Notebook: a nanobody against the cell division protein ZapE

The target is the cell division protein ZapE from Gammaproteobacteria, possibly one domain of it: MTINHRRLPVRKKADNVIWMDFAVLFDGPRATSDYIELAEQYAVIIVSDLPVLNEESENPARRFLNFVDELYDQKVQLILSTDVALEKVYQGNTLKFEFVRVRSRLNEMQTPAYLAA
The starting binder, a nanobody numbered sequentially along the chain: QVQLVESGGGSVQAGGSLRLSCAASGSISNILAMGWFRQAPGKEREGVAALIPAFGLPYYANSVKGRFTVSLDNAKNTVYLQMNSLKPEDTALYYCAARAVTRPRGGRWSTYYYWGQGTQVTVSA

Folding the sequences together gives this model.
């Protein structure tokens, strides 16, 4: 698909649901406006292949934090695929407190807890 | 309006298996996700498993991962919960639920939930 005049590769999309890899959202430069537009169009966003993030991936990590904040504010459900526990996704020092907050928000957003009324 | 009808509950010894069914009918076009919740006596209702029908993508509570499987038959609009290796702590009233979504122009996403009547699962030691 195209967002803000730039191509965004997707695995699958349907009405109100989109599935993308972590890398296409966060490895390259993307503005917060891209994340706002995704949150407006999709009620559920699936992000796969979430890697371990550290000091060498500070920019992808910051973009991921911005993404989660926007989805949380818009009541978008975020579904993650990763090989590690959420507590262990971030292993740097600079953003460790921000990742504690993100983990709390992700726990609130996760299915099936997020499906509860 | 969506109606959800559960079936398949019952009593089983620990280590056994049960398969729950939930048939959906009515205005089902806006359903984004379907799932299973449970409530044990004296406890709050908790989510067990869910899936997004459009992708067939399942999600599980940590307490049931590897033991329970959620699946969908699109032709029958029916979601299933296969429960294997059952434990006494799985004893609960199991509810089917469906999430439908809307977004008013200029607003945030809004969710509607539809609930079944529940089906009892009892696991004896």
């Amino acid at each position: 698909m195209t967002i803000n005049h730039r191509r965004l590769p997707v695995r699958k999309k349907a009405d109100n649901v989109i599935w993308m890899d972590f890398a296409v959202l966060f490895d390259g430069p993307r503005a917060t406006s891209d994340y706002i537009e995704l949150a407006e169009q999709y009620a559920v966003i699936i992000v796969s292949d979430l890697p371990v993030l550290n000091e060498e991936s500070e920019n992808p990590a910051r973009r991921f934090l911005n993404f989660v904040d926007e989805l949380y504010d818009q009541k978008v459900q975020l579904i993650l695929s990763t090989d590690v526990a959420l507590e262990k996704v971030y292993q740097g020092n600079t953003l460790k407190f921000e990742f504690v907050r993100v983990r709390s928000r992700l726990n609130e957003m996760q299915t099936p807890a997020y499906l509860a009324a | 309006q969506v109606q959800l009808v559960e079936s398949g509950g019952g009593s089983v010894q620990a280590g056994g298996s049960l398969r729950l069914s939930c048939a959906a009918s009515g205005s089902i076009s806006n359903i984004l996700a379907m799932g299973w919740f449970r409530q044990a006596p004296g406890k709050e209702r908790e989510g067990v498993a869910a899936l997004i029908p459009a992708f067939g993508l399942p999600y599980y509570a940590n307490s049931v991962k590897g033991r329970f499987t959620v699946s969908l038959d699109n032709a029958k609009n029916t979601v299933y919960l296969q429960m294997n290796s059952l434990k006494p702590e799985d004893t609960a009233l199991y509810y089917c639920a469906a999430r439908a979504v809307t977004r008013p122009r200029g607003g945030r996403w809004s969710t509607y939930y539809y609930w079944g009547q529940g089906t009892q699962v009892t696991v004896s030691a």
Nothing here comes from a laboratory measurement: the structures are models, and each effect is called from how a structure prediction model judges the interface.

The first design carries L32S in CDR1 and R99W in CDR3. If the binder is given both, it will likely bind the target worse than the starting binder, which remains the current lead. L32 rests against target V17 and V44, while R99 hydrogen-bonds to target Q77 and touches L115. Neither S32 nor W99 settles into a reliable position. Serine is small and polar, a poor substitute for leucine beside two valines, but the pair cannot be separated.

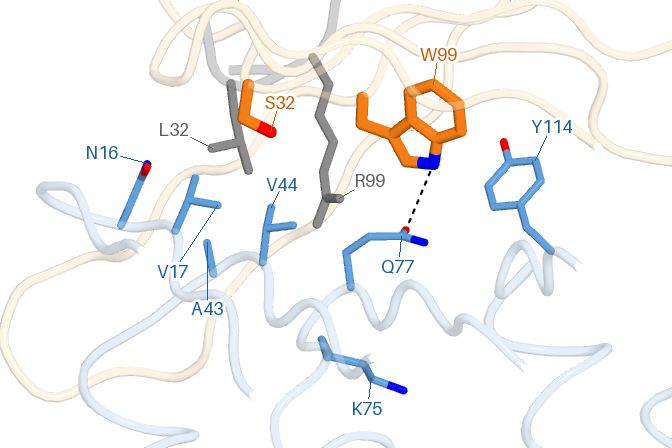
Close-up of L32S and R99W with target residues including V17, V44 and Q77; the old side chains are gray, the new ones orange and the target's residues blue. The close-ups each come from a single predicted structure, whose polar contacts are dashed; some don't hold up in repeat predictions, and the text doesn't count them.

Y59F in CDR2 and V101T in CDR3 on the binder: predicted binding flat vs. the current lead, which stays. Y59 lies against target I79, and F59 does the same, so the hydroxyl seems dispensable there. V101 touches target N16 and A43; T101 keeps only A43. Elsewhere, binder L57 gains contact with target W19, and R99 with Q77.

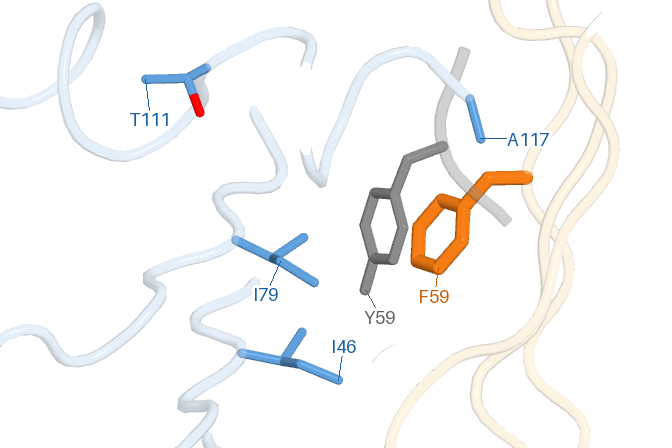
Close-up of Y59F with target residues including I46 and I79.

Log: mut=L32Q, F55E, R108L, W109Y vs ref=the current lead -> worse, by prediction. The lead is unchanged. L32 again gives up V17 and V44. F55, in CDR2, sits among target K12, K13, A14, V17, W19 and I46. In CDR3, R108 hydrogen-bonds to the backbone of target D73 and lies on Q74, while W109 covers N16, Q41, Y42 and A43, hydrogen-bonds to the backbone of A39 and Y42, and pairs backbone to backbone with Q74. None of the four replacements has a dependable placement. A charged glutamate probably fits poorly among V17, W19 and I46, though its share of the loss is unknown.

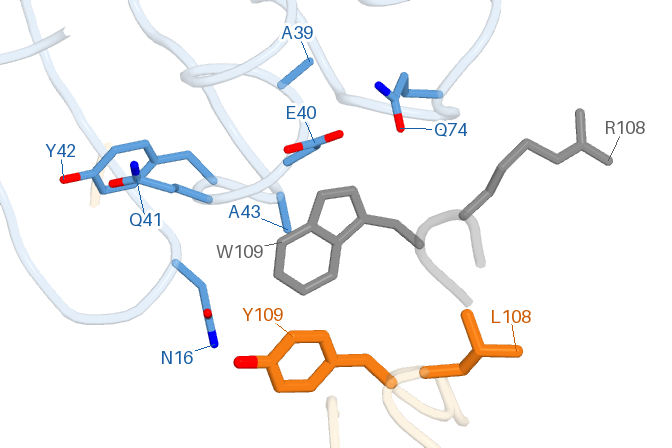
Close-up of R108L and W109Y, laid onto the earlier design's pose, with target residues including A39, Y42 and Q74.

The next design combines Y59T, R99F, V101M and W109T. With these applied, binding to the target is presumably reduced, and the current lead holds. The starting contacts are those already described: Y59 on I79, R99 with Q77 and L115, V101 on N16 and A43, and W109 across the A39 to A43 stretch and Q74. The model places none of the new side chains with confidence. Threonine is far smaller than tryptophan and likely cannot cover the same surface, but four simultaneous changes leave the cause open.

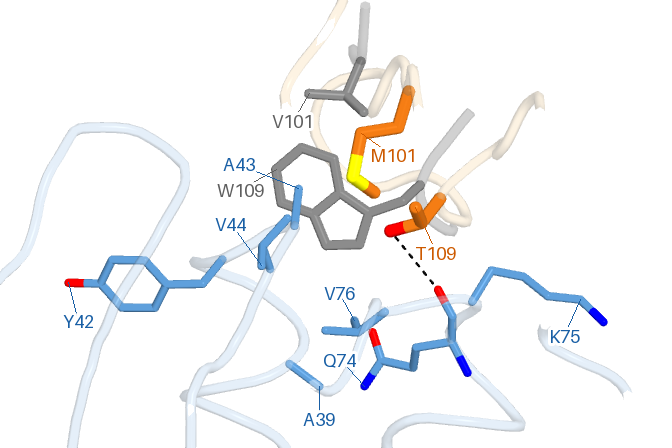
Close-up of V101M and W109T with target residues including Y42, A43 and Q74.

It is binding to the target that is assessed for the F55S and R99F variant; the variant is predicted to bind less strongly than the current lead, which is kept. F55 loses its place among K12, K13, A14, V17, W19 and I46, and R99 its hydrogen bond to Q77 and contact with L115. S55 and F99 are both poorly defined in the model. Small, polar serine offers little to a largely hydrophobic patch, and phenylalanine cannot replace arginine's hydrogen bond; either could contribute.

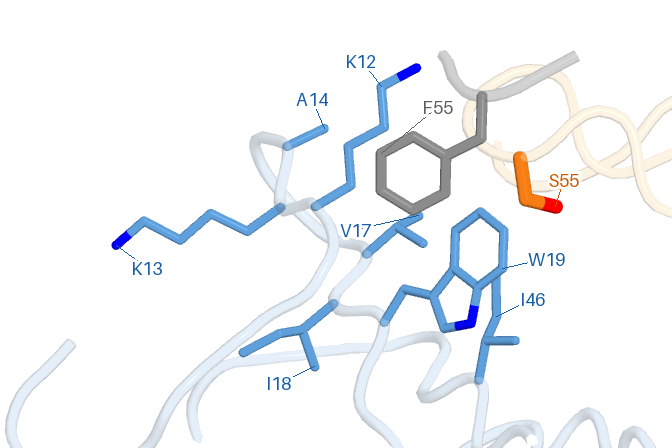
Close-up of F55S with target residues including K12, V17, W19 and I46.

For binding to the target, L32Y together with R108K is predicted to be beneficial, and this design becomes the current lead. Y32 keeps L32's contacts with V17 and V44. K108 keeps the hydrogen bond to the backbone of D73 and touches D73, Q74 and K75, where R108 touched only Q74. Binder F55 also gains I18, L57 gains W19, and R103 gains a hydrogen bond to the backbone of E40. Lysine preserves the positive charge beside acidic D73, which plausibly helps, but the two substitutions arrive together and share any credit.

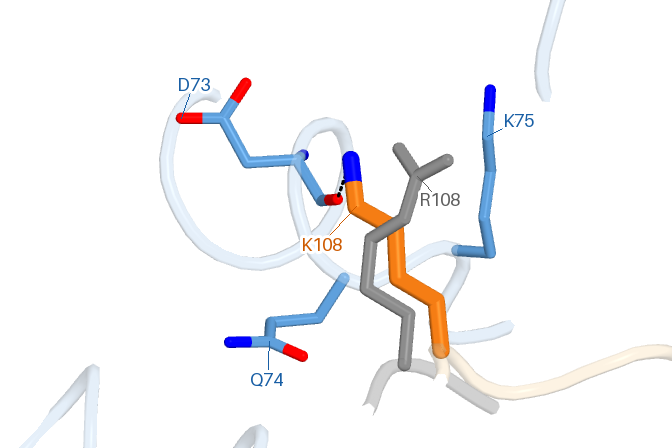
Close-up of R108K with target residues D73, Q74 and K75.

If the binder is given R99D and W109R, it will likely bind the target far worse, so the current lead stays. R99 now hydrogen-bonds to Q77, and W109 reaches N16, Q41, Y42, A43, K75 and V76 besides its hydrogen bonds to A39, Y42 and Q74. Neither D99 nor R109 finds a convincing position. R109 would bring positive charge close to target K75, a likely mismatch, although R99D may matter as much.

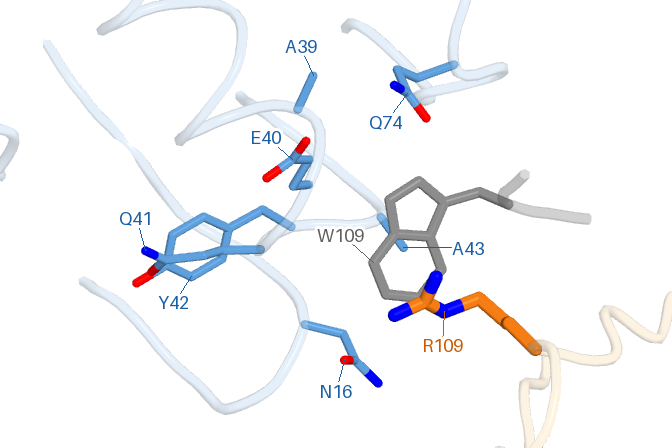
Close-up of W109R, laid onto the earlier design's pose, with target residues including A39, Y42, A43 and Q74.

F55V and R99T on the binder: predicted binding flat vs. the current lead, which is retained. V55 keeps only K12 and V17 of F55's wider set of contacts. T99 loses the hydrogen bond to Q77 and only grazes Y114, but binder T111 now hydrogen-bonds to Q77. R103 loses its hydrogen bond to the backbone of E40. Valine is smaller than phenylalanine yet still hydrophobic, which may be why this patch tolerates it.

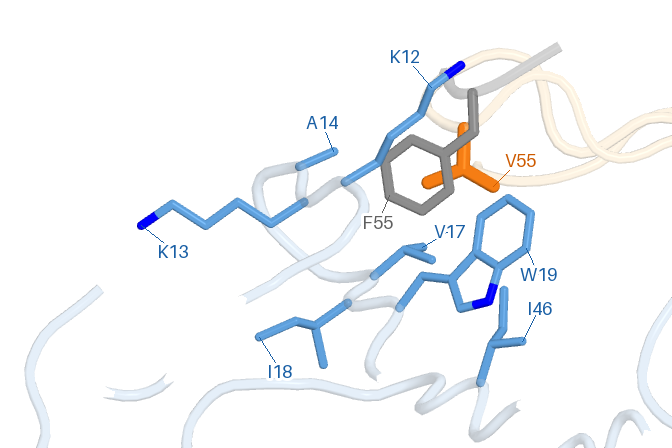
Close-up of F55V with target residues including K12, V17, W19 and I46.

Log: mut=P53T, G56E, Y112D vs ref=the current lead -> better, by prediction. All three substitutions are carried forward in the new lead. P53 and G56 are in CDR2 and Y112 is in CDR3; none has a steady target contact before or after the change. The modelled pose shifts, but the contacts do not explain the gain, nor do they show which substitution matters.

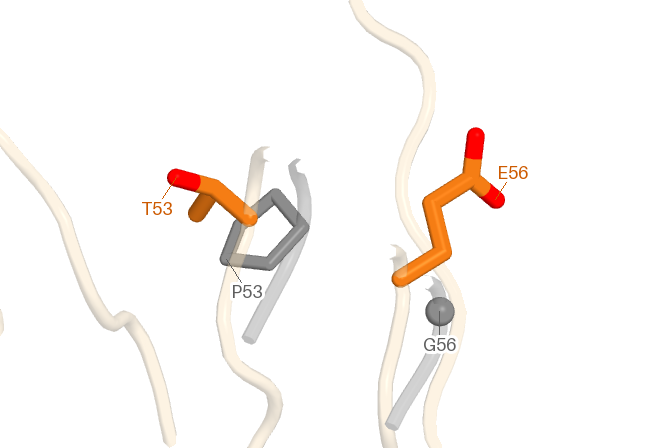
Close-up of P53T and G56E, with no target residue near enough to be drawn.

The next design has L51Y, F55Y and Y59L in CDR2 and W109S in CDR3. With these applied, binding to the target is presumably much reduced, and the current lead remains. L51 has no steady target contact. F55 still fills the patch from K12 to W19 and I46, Y59 now lies on Y114, and W109 still spans Y42, A43, K75 and V76 with its hydrogen bonds to A39, Y42 and Q74. All four new side chains lack a trustworthy position. Serine is much too small to cover tryptophan's surface, a likely part of the loss, though not an isolated one.

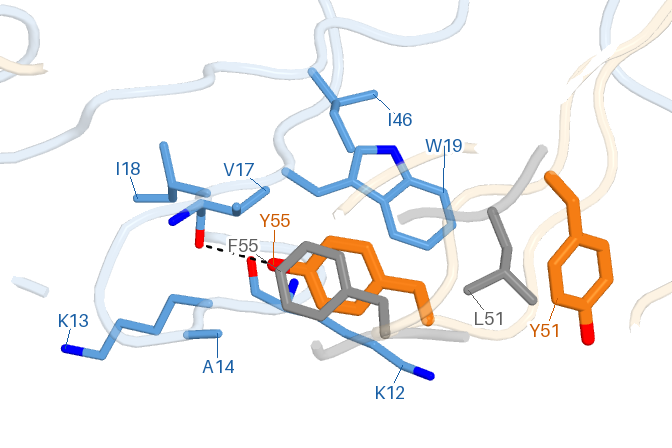
Close-up of L51Y and F55Y with target residues including K12, V17, W19 and I46.

It is binding to the target that is assessed for the G35T and K108T variant; the variant is predicted to bind as strongly as the current lead, which is kept. G35, in CDR1, has no steady contact, and T35 only brushes L115. T108 loses the hydrogen bond to the backbone of D73 and the contact with D73 itself, but still touches Q74 and K75. That remaining contact may soften the loss.

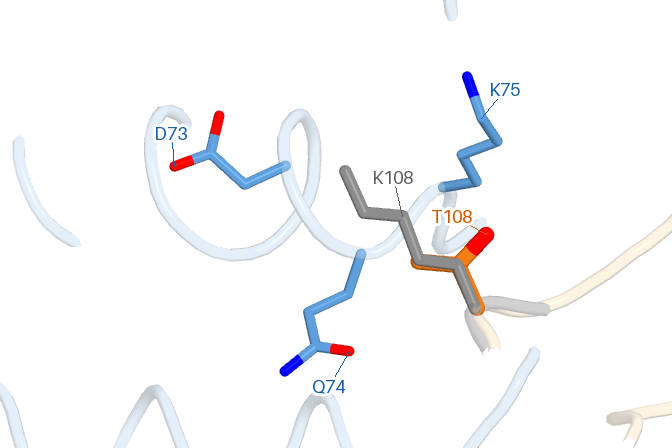
Close-up of K108T with target residues D73, Q74 and K75.

For binding to the target, the set I28T, A33L, T102S and P104A is predicted to be beneficial, and all four enter the new lead. I28 and A33 are in CDR1, T102 and P104 in CDR3, and none starts with a steady target contact. Afterwards only L33 comes near the target, lightly touching P112. Elsewhere, Y32 gains contact and a hydrogen bond with Q77, and R99 a hydrogen bond to the backbone of Q110. In exchange, Y59 leaves Y114, R103 loses a hydrogen bond to Q74, and K108 loses its contact with D73. The new hydrogen bonds may help, but no single substitution can be credited.

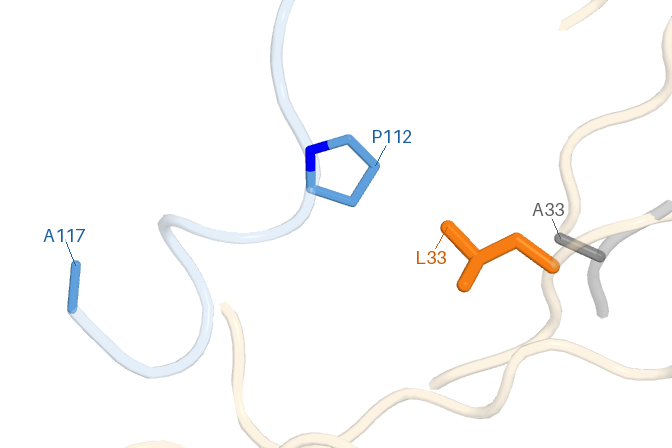
Close-up of A33L with target residues P112 and A117.

If the binder is given G106N and K108R, both in CDR3, it will likely bind the target no differently, so the current lead stands. Neither G106 nor N106 has a steady target contact. R108 keeps the hydrogen bond to the backbone of D73 and the contacts with Q74 and K75, and adds contact with D73. Both side chains are long and positively charged, so their similar behaviour is unsurprising.

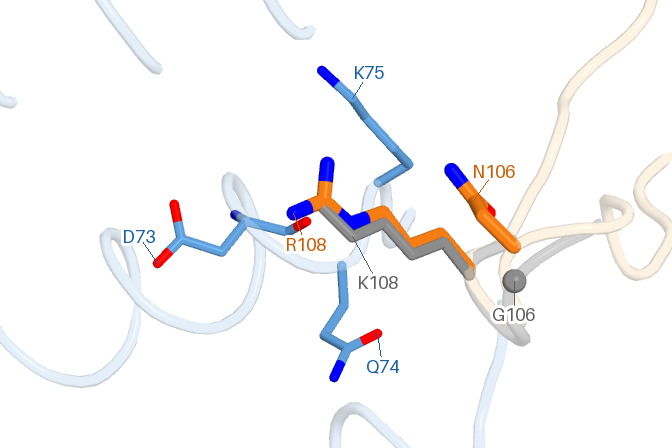
Close-up of G106N and K108R with target residues D73, Q74 and K75.

A54W and L57Y, both in CDR2, on the binder: predicted binding down vs. the current lead, which is unchanged. A54 only grazes A14, whereas W54 lies on V17 and V44. L57 touches W19 and I46, but Y57 keeps only W19. Meanwhile F55 loses A14 and W109 loses N16. The two bulkier side chains may disturb their neighbours, so the contacts W54 adds do not bring a predicted gain.

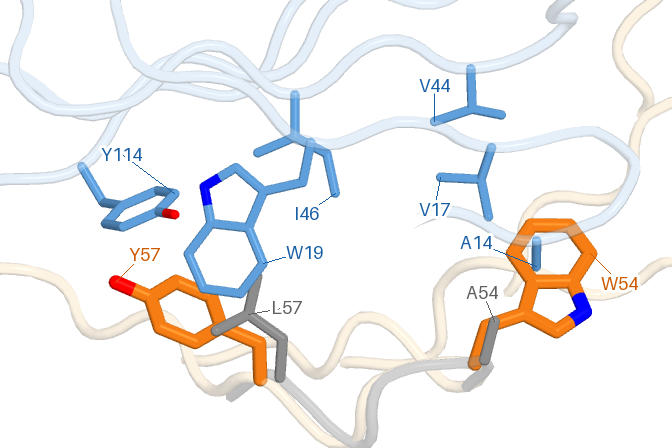
Close-up of A54W and L57Y with target residues including V17, W19, V44 and I46.

Log: mut=Y32F, G106D vs ref=the current lead -> better, by prediction. Both substitutions are carried into the new lead. F32 gives up Y32's hydrogen bond to Q77, keeps contact with V44 and Q77, and adds I79. D106, like G106, has no steady contact. Y59 regains Y114, N62 touches L115, and K65 hydrogen-bonds to the backbone of L115, while I52 leaves I79. Phenylalanine's less polar ring may suit V44 and I79, but G106D could also contribute.

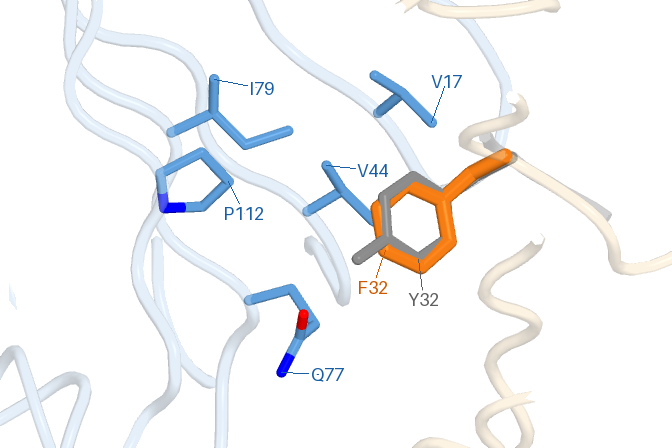
Close-up of Y32F with target residues including V44, Q77 and I79.

The next design joins F55Y, L57I and Y59L in CDR2 with Y113R in CDR3. With these applied, binding to the target is presumably far weaker, and the current lead is kept. Y55 holds K12, V17, W19 and I46 and adds hydrogen bonds to the backbone of K12, K13 and V17. I57 keeps W19 but loses I46; L59 keeps Y114 but loses I79. Y113 hydrogen-bonds to Q77 and lies on Q110, while R113 barely reaches Q110. I52 gains I79 and A54 gains V17, but F32 loses I79, N62 loses L115, and R99 loses its contact with Q110. The lost hydrogen bond to Q77 may contribute; the new ones at Y55 evidently do not compensate in the prediction.

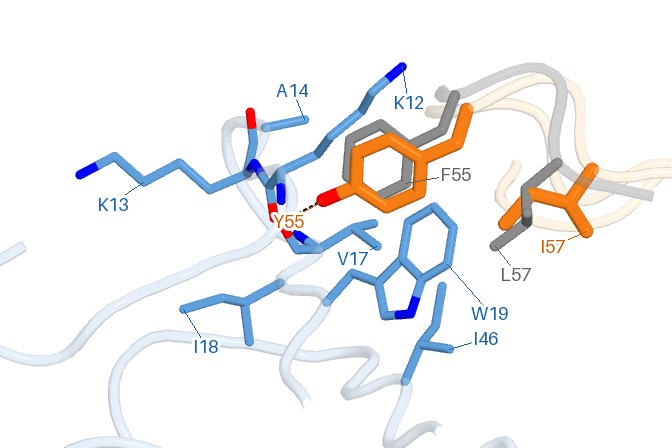
Close-up of F55Y and L57I with target residues including K12, V17, W19 and I46.

The overall best is therefore the design that introduced Y32F and G106D, together with every substitution carried forward before it. It is predicted to bind far better than the starting binder: QVQLVESGGGSVQAGGSLRLSCAASGSTSNIFLMGWFRQAPGKEREGVAALITAFELPYYANSVKGRFTVSLDNAKNTVYLQMNSLKPEDTALYYCAARAVSRARDGKWSTDYYWGQGTQVTVSA

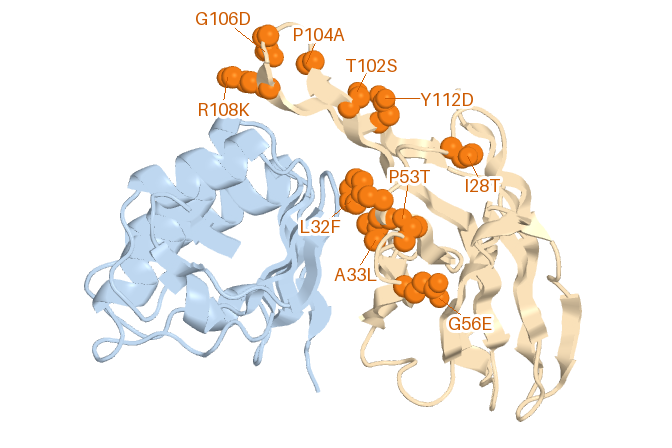
The whole final complex, with the target pale blue, the binder pale orange and the side chains that differ from the start shown as orange spheres.

For this target, the predictions favor a hydrophobic CDR2 and an anchored CDR3. Position 55 wants a hydrophobic side chain against V17, W19 and I46: phenylalanine serves well and valine is tolerated, while serine, glutamate and tyrosine appear only in weaker combinations. L57 supports the same patch. Position 59 favors an aromatic ring near I79 and Y114, with or without its hydroxyl. Position 32 favors an aromatic ring near V44 and Q77; both aromatic replacements accompany gains, though never alone, and polar serine and glutamine accompany losses.

In CDR3, W109 is best kept: each replacement tried falls in a weaker design, always alongside other changes. R99 is a sound choice for its hydrogen bonds to Q77 and the backbone of Q110; threonine is tolerated in one pairing, but tryptophan, phenylalanine and aspartate are best avoided. Position 108 accepts lysine or arginine near D73, and even threonine, so its hydrogen bond is not strictly required. Y113 is worth retaining for Q77, though its arginine replacement was never tested alone. Finally, changes without direct contacts, such as those at 53, 56 and 112, can accompany predicted gains that the interface does not explain.